Researcher: The target is toxin HigB-1, from bacteria: MILSFKDKRTEQIREGRATRMDAALQRKAQLKLRYIAVAIDVNDLRSPPGNRLEKLTGDRKGTYSIRVNQQYRSCFRWTPQGAKEVEFTDYH

The starting nanobody, numbered sequentially along its chain, is: QVQLQESGGGLVQAGGSLRLSCAVSGISASRFSNYWYRQAPGKQRELVAIIYITGNIAYADSAKGRFTISRDNTKNTVYLQMDNLKPEDTAVYYCNASRRDDEYWGQGTQVTVSS

In silico complex, binder last:
């Protein structure tokens, strides 16, 4: 379950609303957000393997990410009730 | 060597039921997360249901309350029970088994729900 989004663009992607993004990228981002939304345990997100689930360090400690493509990831903070502060972002 | 083969699709009237099967060979299905996806003509493939490798089960909103994913480990088979079918459920249904380093897809089975 997604409990909150960090920004409006990520919420629009989850809802399937029009954005300025490339359409193929937005569709993939939406699929990755659905994995986050249905996950029960953060370690369930290790599947499928293309998610490349990571626990972030440094300034982002306590946050996880899954891969959308080579340039973008979706980041989130995991709680027992679901994902908070979910964000589609450039991970360079 | 590894094969996932879907069966049980077909034509059904709205309100009816179907049970899809995904026969798994070459691997043990219980050592993977098991997925059902569907794809309607002109639409993107969408997630339907998951049995995670942990044993947890999750459903997409469109499937909640109507569809049930299950697995029979003695038959190495994953099922999708679909009840109260609607024309919007018309799609090719795919099973998938995946874990950190492996992913396998079935070829799909057509489900058609008439009004």
């Amino acid at each position: 379950m997604i409990l909150s989004f960090k920004d409006k663009r990520t919420e629009q992607i989850r809802e399937g609303r029009a954005t300025r993004m490339d359409a193929a990228l937005q569709r993939k981002a939406q699929l990755k957000l659905r994995y986050i939304a249905v996950a029960i345990d953060v370690n369930d997100l290790r599947s499928p393997p293309g998610n490349r689930l990571e626990k972030l360090t440094g300034d982002r400690k306590g946050t996880y990410s899954i891969r959308v493509n080579q340039q973008y990831r979706s980041c989130f903070r995991w709680t027992p009730q679901g994902a908070k502060e979910v964000e589609f972002t450039d991970y360079h | 060597q590894v094969q996932l083969q879907e069966s049980g699709g077909g034509l059904v009237q709205a309100g009816g039921s179907l049970r899809l099967s995904c026969a798994v060979s070459g691997i043990s299905a219980s050592r993977f997360s098991n997925y059902w996806y569907r794809q309607a003509p002109g639409k993107q493939r969408e997630l339907v249901a998951i049995i995670y490798i942990t044993g947890n089960i999750a459903y997409a909103d469109s499937a909640k309350g109507r569809f049930t994913i299950s697995r029979d480990n003695t038959k190495n088979t994953v099922y999708l029970q679909m009840d109260n079918l609607k024309p919007e459920d018309t799609a090719v249904y795919y099973c998938n088994a995946s874990r950190r380093d492996d992913e396998y897809w079935g070829q799909g089975t057509q489900v058609t729900v008439s009004s």

Modeller: All structures and changes in binding here are computed predictions, not laboratory measurements.

Researcher: What does R to W at position 99, in the binder's CDR3, do?

Modeller: R99 has no contacts to report, because the starting design has no reliable pose. Predicted binding is reduced, and tryptophan yields no reliable pose either, so contacts cannot explain the drop. The starting design remains the reference.

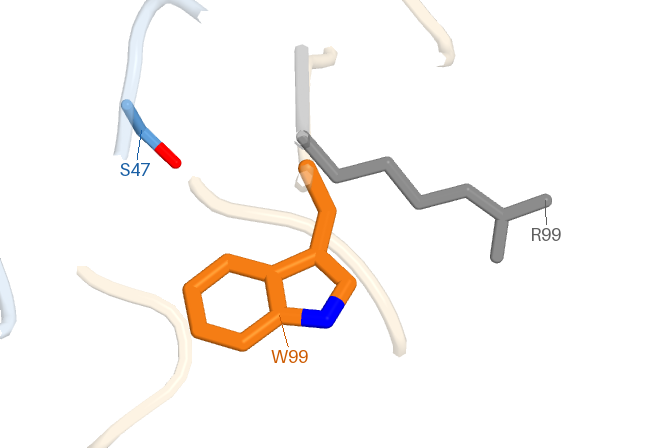
R to W at position 99 near target S47, with the old side chain gray, the new one orange and target residues blue. In every panel, a dashed line is a polar contact in that particular model; the discussion ignores those that don't recur across predictions.

Researcher: And R to T at position 99?

Modeller: From the same unplaced arginine, computed binding goes up, and this variant becomes the reference. The binder now takes a defined position, with T99 brushing target R46, S47, P48 and P49. A small, neutral side chain may fit here more easily than a bulky one.

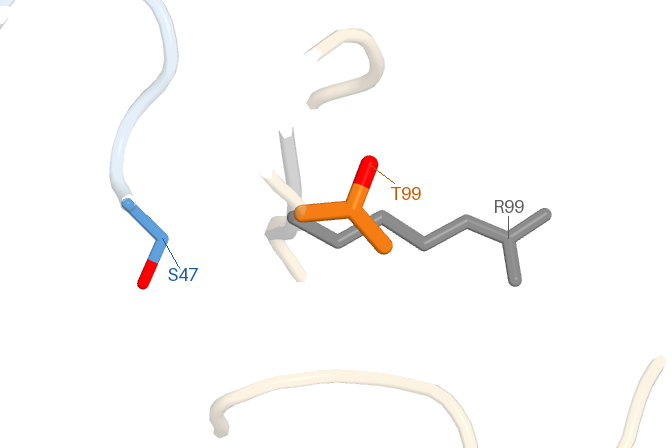
R to T at position 99, with target S47.

Researcher: What about Y to S at position 59, in CDR2?

Modeller: Y59 only grazes target V38. Predicted affinity decreases sharply, and the pose becomes uncertain. So faint a contact hardly explains that; the ring may support the binder's own structure.

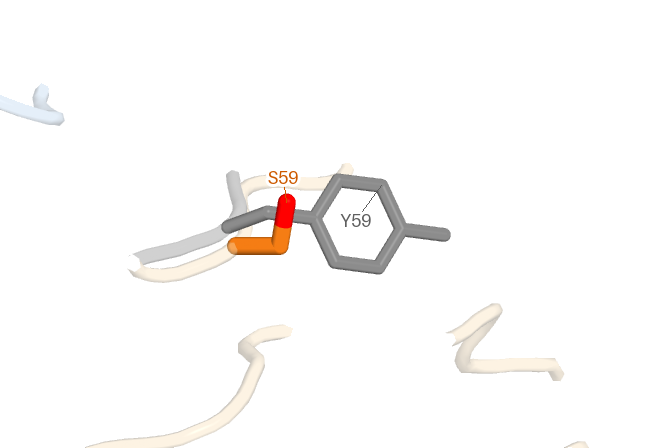
Y to S at position 59, overlaid on the reference pose, with no target residue near enough to draw.

Researcher: Suppose it is Y to L at position 59.

Modeller: This replaces the same tyrosine beside target V38. The variant comes out far behind in the prediction, without a dependable pose. Hydrophobic character alone seems insufficient, so the reference keeps Y59.

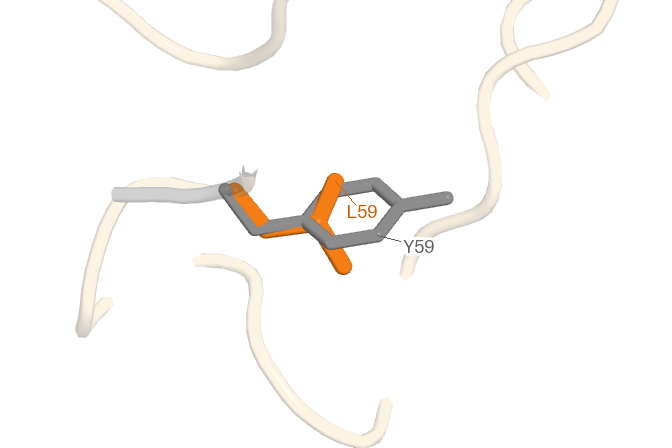
Y to L at position 59, overlaid on the reference pose, with no target residue within drawing range.

Researcher: How about F to Y at position 32 together with T to S at position 54?

Modeller: F32, in CDR1, has no consistent target contact, while T54, in CDR2, hydrogen-bonds to target D44. Predicted binding is improved, and both mutations enter the reference. Y32 still lacks a consistent contact, and S54 keeps the hydrogen bond, as both serine and threonine offer a hydroxyl. The contacts don't explain the gain, and neither mutation can be credited alone.

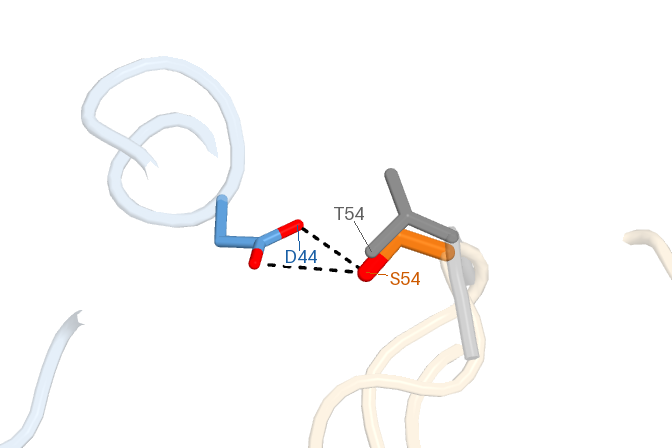
T to S at position 54, with target D44.

Researcher: What happens with E to I at position 103?

Modeller: E103, in CDR3, rests against target P48 and P49. Computed binding goes down steeply, and the model can no longer place the binder reliably. Branched isoleucine may fit the prolines poorly, or the negative charge may matter. E103 stays.

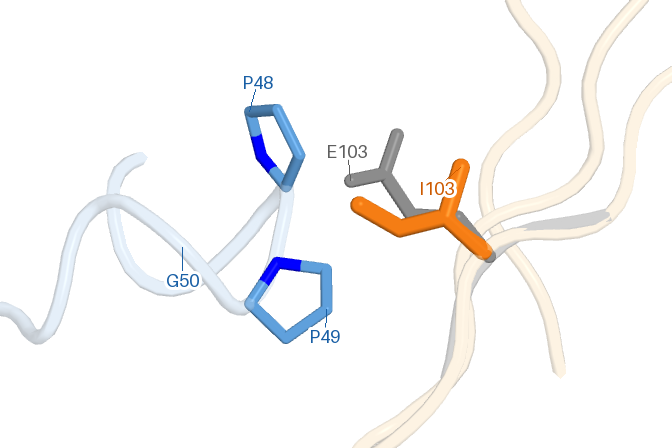
E to I at position 103, overlaid on the reference pose, with target P48, P49 and G50.

Researcher: And T to R at position 99, restoring the original residue?

Modeller: T99 now just brushes target P49. The variant is less likely to bind, by the model, although arginine lightly reaches target S47, P48 and P49. Those touches apparently bring no benefit, consistent with a preference for a compact residue. The reference keeps T99.

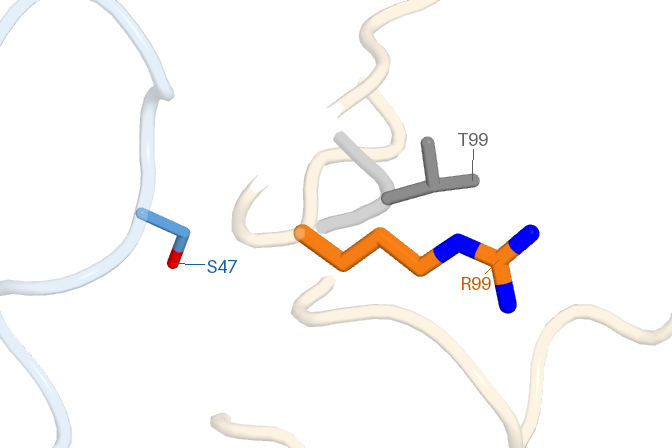
T to R at position 99, with target S47.

Researcher: What about Y to R at position 35, in CDR1?

Modeller: Binder Y35 lies against target S47 and P48 and hydrogen-bonds to S47, including its backbone. Predicted binding is greatly reduced, with no trustworthy pose, so tyrosine stays. Arginine can donate hydrogen bonds, but probably cannot reproduce a rigid ring that packs and positions a hydroxyl at once.

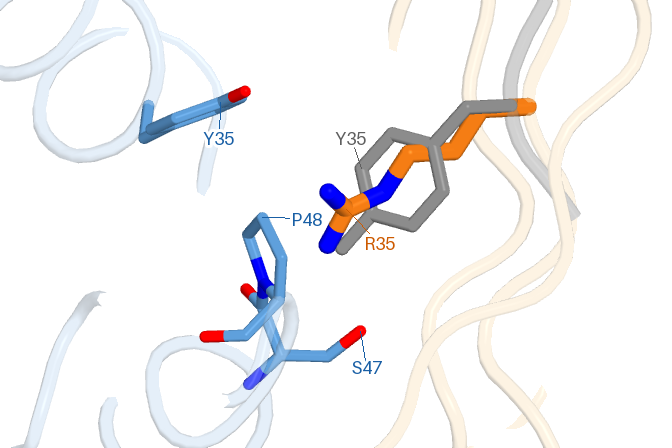
Y to R at binder position 35, overlaid on the reference pose, with target Y35, S47 and P48.

Researcher: And Y to R at position 52, in CDR2?

Modeller: Y52 sits against target D44. Predicted affinity decreases markedly and no clear pose remains, leaving the reference unchanged. Arginine could in principle pair with the aspartate, but the ring's shape may matter more than an opposite charge.

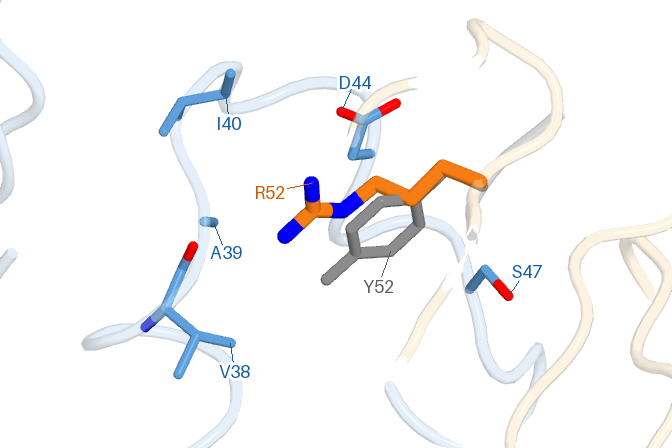
Y to R at position 52, overlaid on the reference pose, with target V38, A39, I40, D44 and S47.

Researcher: How does S to K at position 98 fare?

Modeller: S98, in CDR3, lightly touches target S47, P48 and P49. Computed binding goes down a long way, and the pose is unresolved. A long, charged side chain may crowd this stretch of the target.

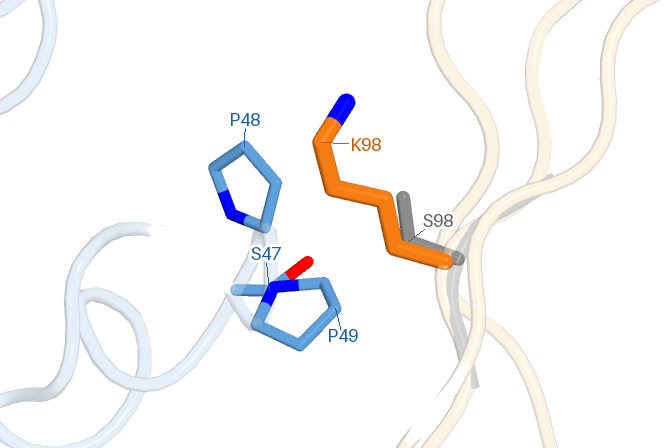
S to K at position 98, overlaid on the reference pose, with target S47, P48 and P49.

Researcher: And S to R at position 98?

Modeller: The reference still has serine skimming those same residues. Arginine falls far behind in the prediction and gives no settled pose. As with lysine, size or charge could be responsible.

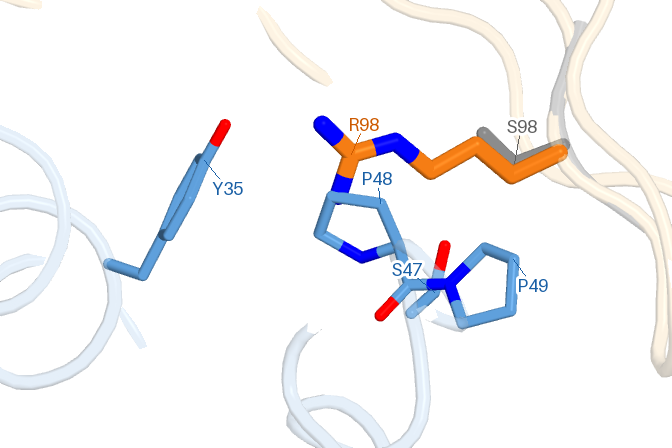
S to R at position 98, overlaid on the reference pose, with target Y35, S47, P48 and P49.

Researcher: What about S to H at position 98?

Modeller: Again replacing the serine beside target S47 to P49, this variant is much less likely to bind, by the model, and lacks a firm pose. Histidine is mostly neutral, so bulk is the likelier shared problem. S98 stays.

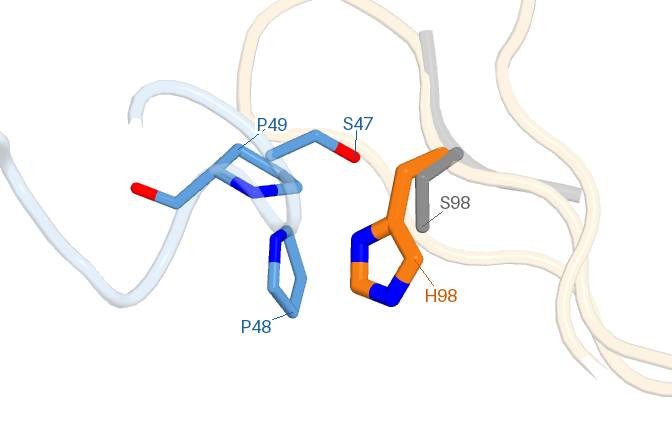
S to H at position 98, overlaid on the reference pose, with target S47, P48 and P49.

Researcher: What if Y to F at position 52 accompanies D to N at position 101?

Modeller: Y52 leans on target D44, and D101, in CDR3, grazes target P49. Predicted binding is strongly reduced, so neither mutation is kept. F52 packs against target A39 and D44, N101 still grazes P49, and binder R100 now lies near target R46, a like charge. That repulsion, the lost hydroxyl or the lost negative charge could each contribute.

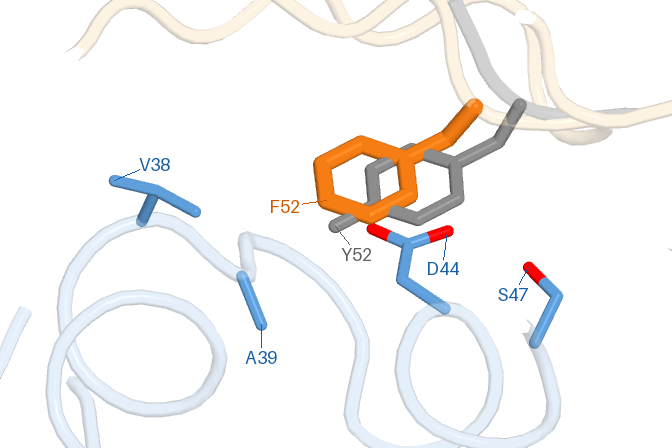
Y to F at position 52, with target V38, A39, D44 and S47.

Researcher: And Y to F at position 52 with Y to L at position 59?

Modeller: These tyrosines contact target D44 and, faintly, V38, respectively. Computed binding goes down heavily, no reliable pose emerges, and the reference stands. Leucine at 59 had that effect alone, so this says little about F52.

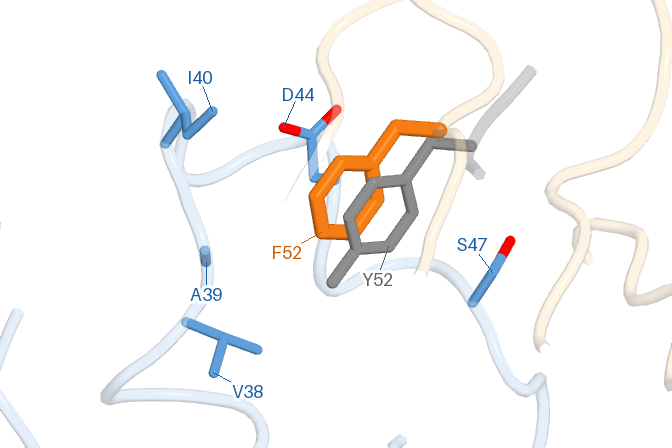
Y to F at position 52, with target V38, A39, I40, D44 and S47.

Researcher: What does D to E at position 101 do?

Modeller: D101 has just that light contact with target P49. Predicted affinity increases, making this variant the reference. E101 touches P49 equally lightly, so the contacts offer no explanation. The longer side chain might position the same charge more favorably.

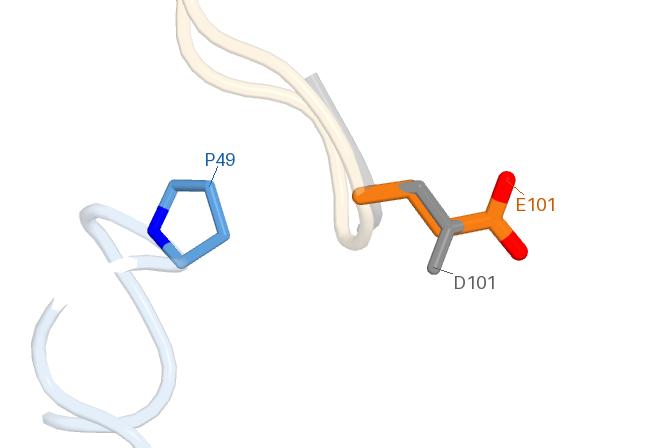
D to E at position 101, with target P49.

Researcher: How about R to G at position 100 with E to D at position 101?

Modeller: Both CDR3 residues brush target P49. The variant comes out far behind in the prediction and is not kept. The pose changes: the G100 backbone hydrogen-bonds to target K32 and Y35, and D101 lies against target K28. Glycine may loosen the loop, but position 101 also reverts, so the cause isn't isolated.

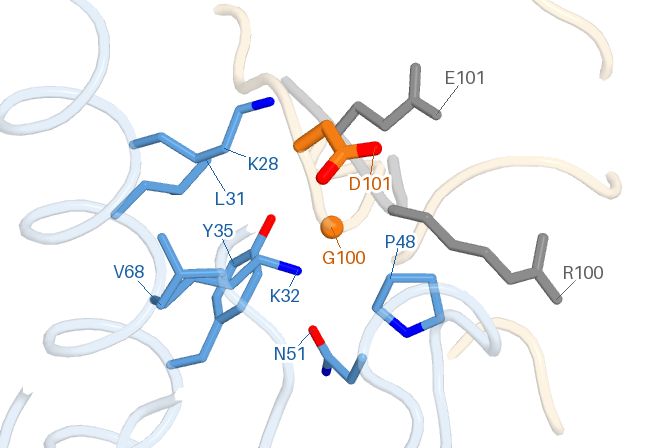
R to G at position 100 and E to D at position 101, with the old binder overlaid on the new pose, and target K28, L31, K32, Y35, P48, N51 and V68.

Researcher: Which design is best overall?

Modeller: The one carrying Y32, S54, T99 and E101. Its predicted binding is greatly improved over the start, though confidence in the interface is only moderate. Its sequence is: QVQLQESGGGLVQAGGSLRLSCAVSGISASRYSNYWYRQAPGKQRELVAIIYISGNIAYADSAKGRFTISRDNTKNTVYLQMDNLKPEDTAVYYCNASTREDEYWGQGTQVTVSS

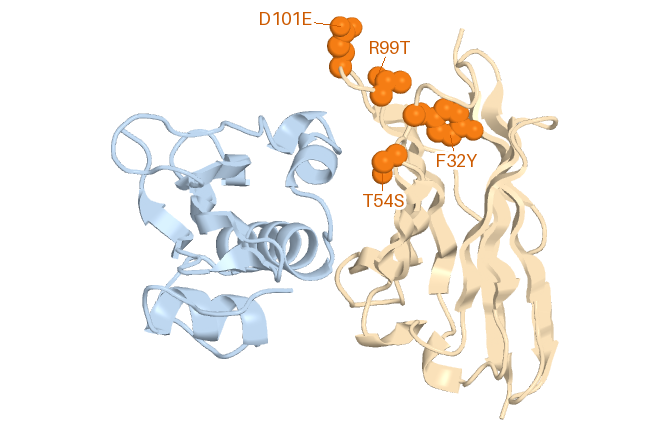
The final complex, with the target pale blue, the binder pale orange and side chains that differ from the start as orange spheres.

Researcher: What does this target want from a binder?

Modeller: The predictions favor rings and small polar groups around target D44 and S47 to P49. Binder Y35 packs against target Y35, S47 and P48, and both it and binder S33 hydrogen-bond to S47. Target D44 takes hydrogen bonds from binder S54 and N56, with Y52 packed against it. Binder S98 and E103 cover target P48, and E103 also covers P49.

Other modelled contacts were never varied. Binder Y37 and L47 meet target Y35, while binder Q44, N56 and A58 rest on target R27, I40 and V38, respectively.

On the binder, the predictions favor tyrosine at 35, 52 and 59, serine at 98, threonine at 99, and glutamate at 101 and 103. They disfavor bulk at 98 or 99, arginine in place of the contacting tyrosines, and replacing a residue merely because its contacts look faint.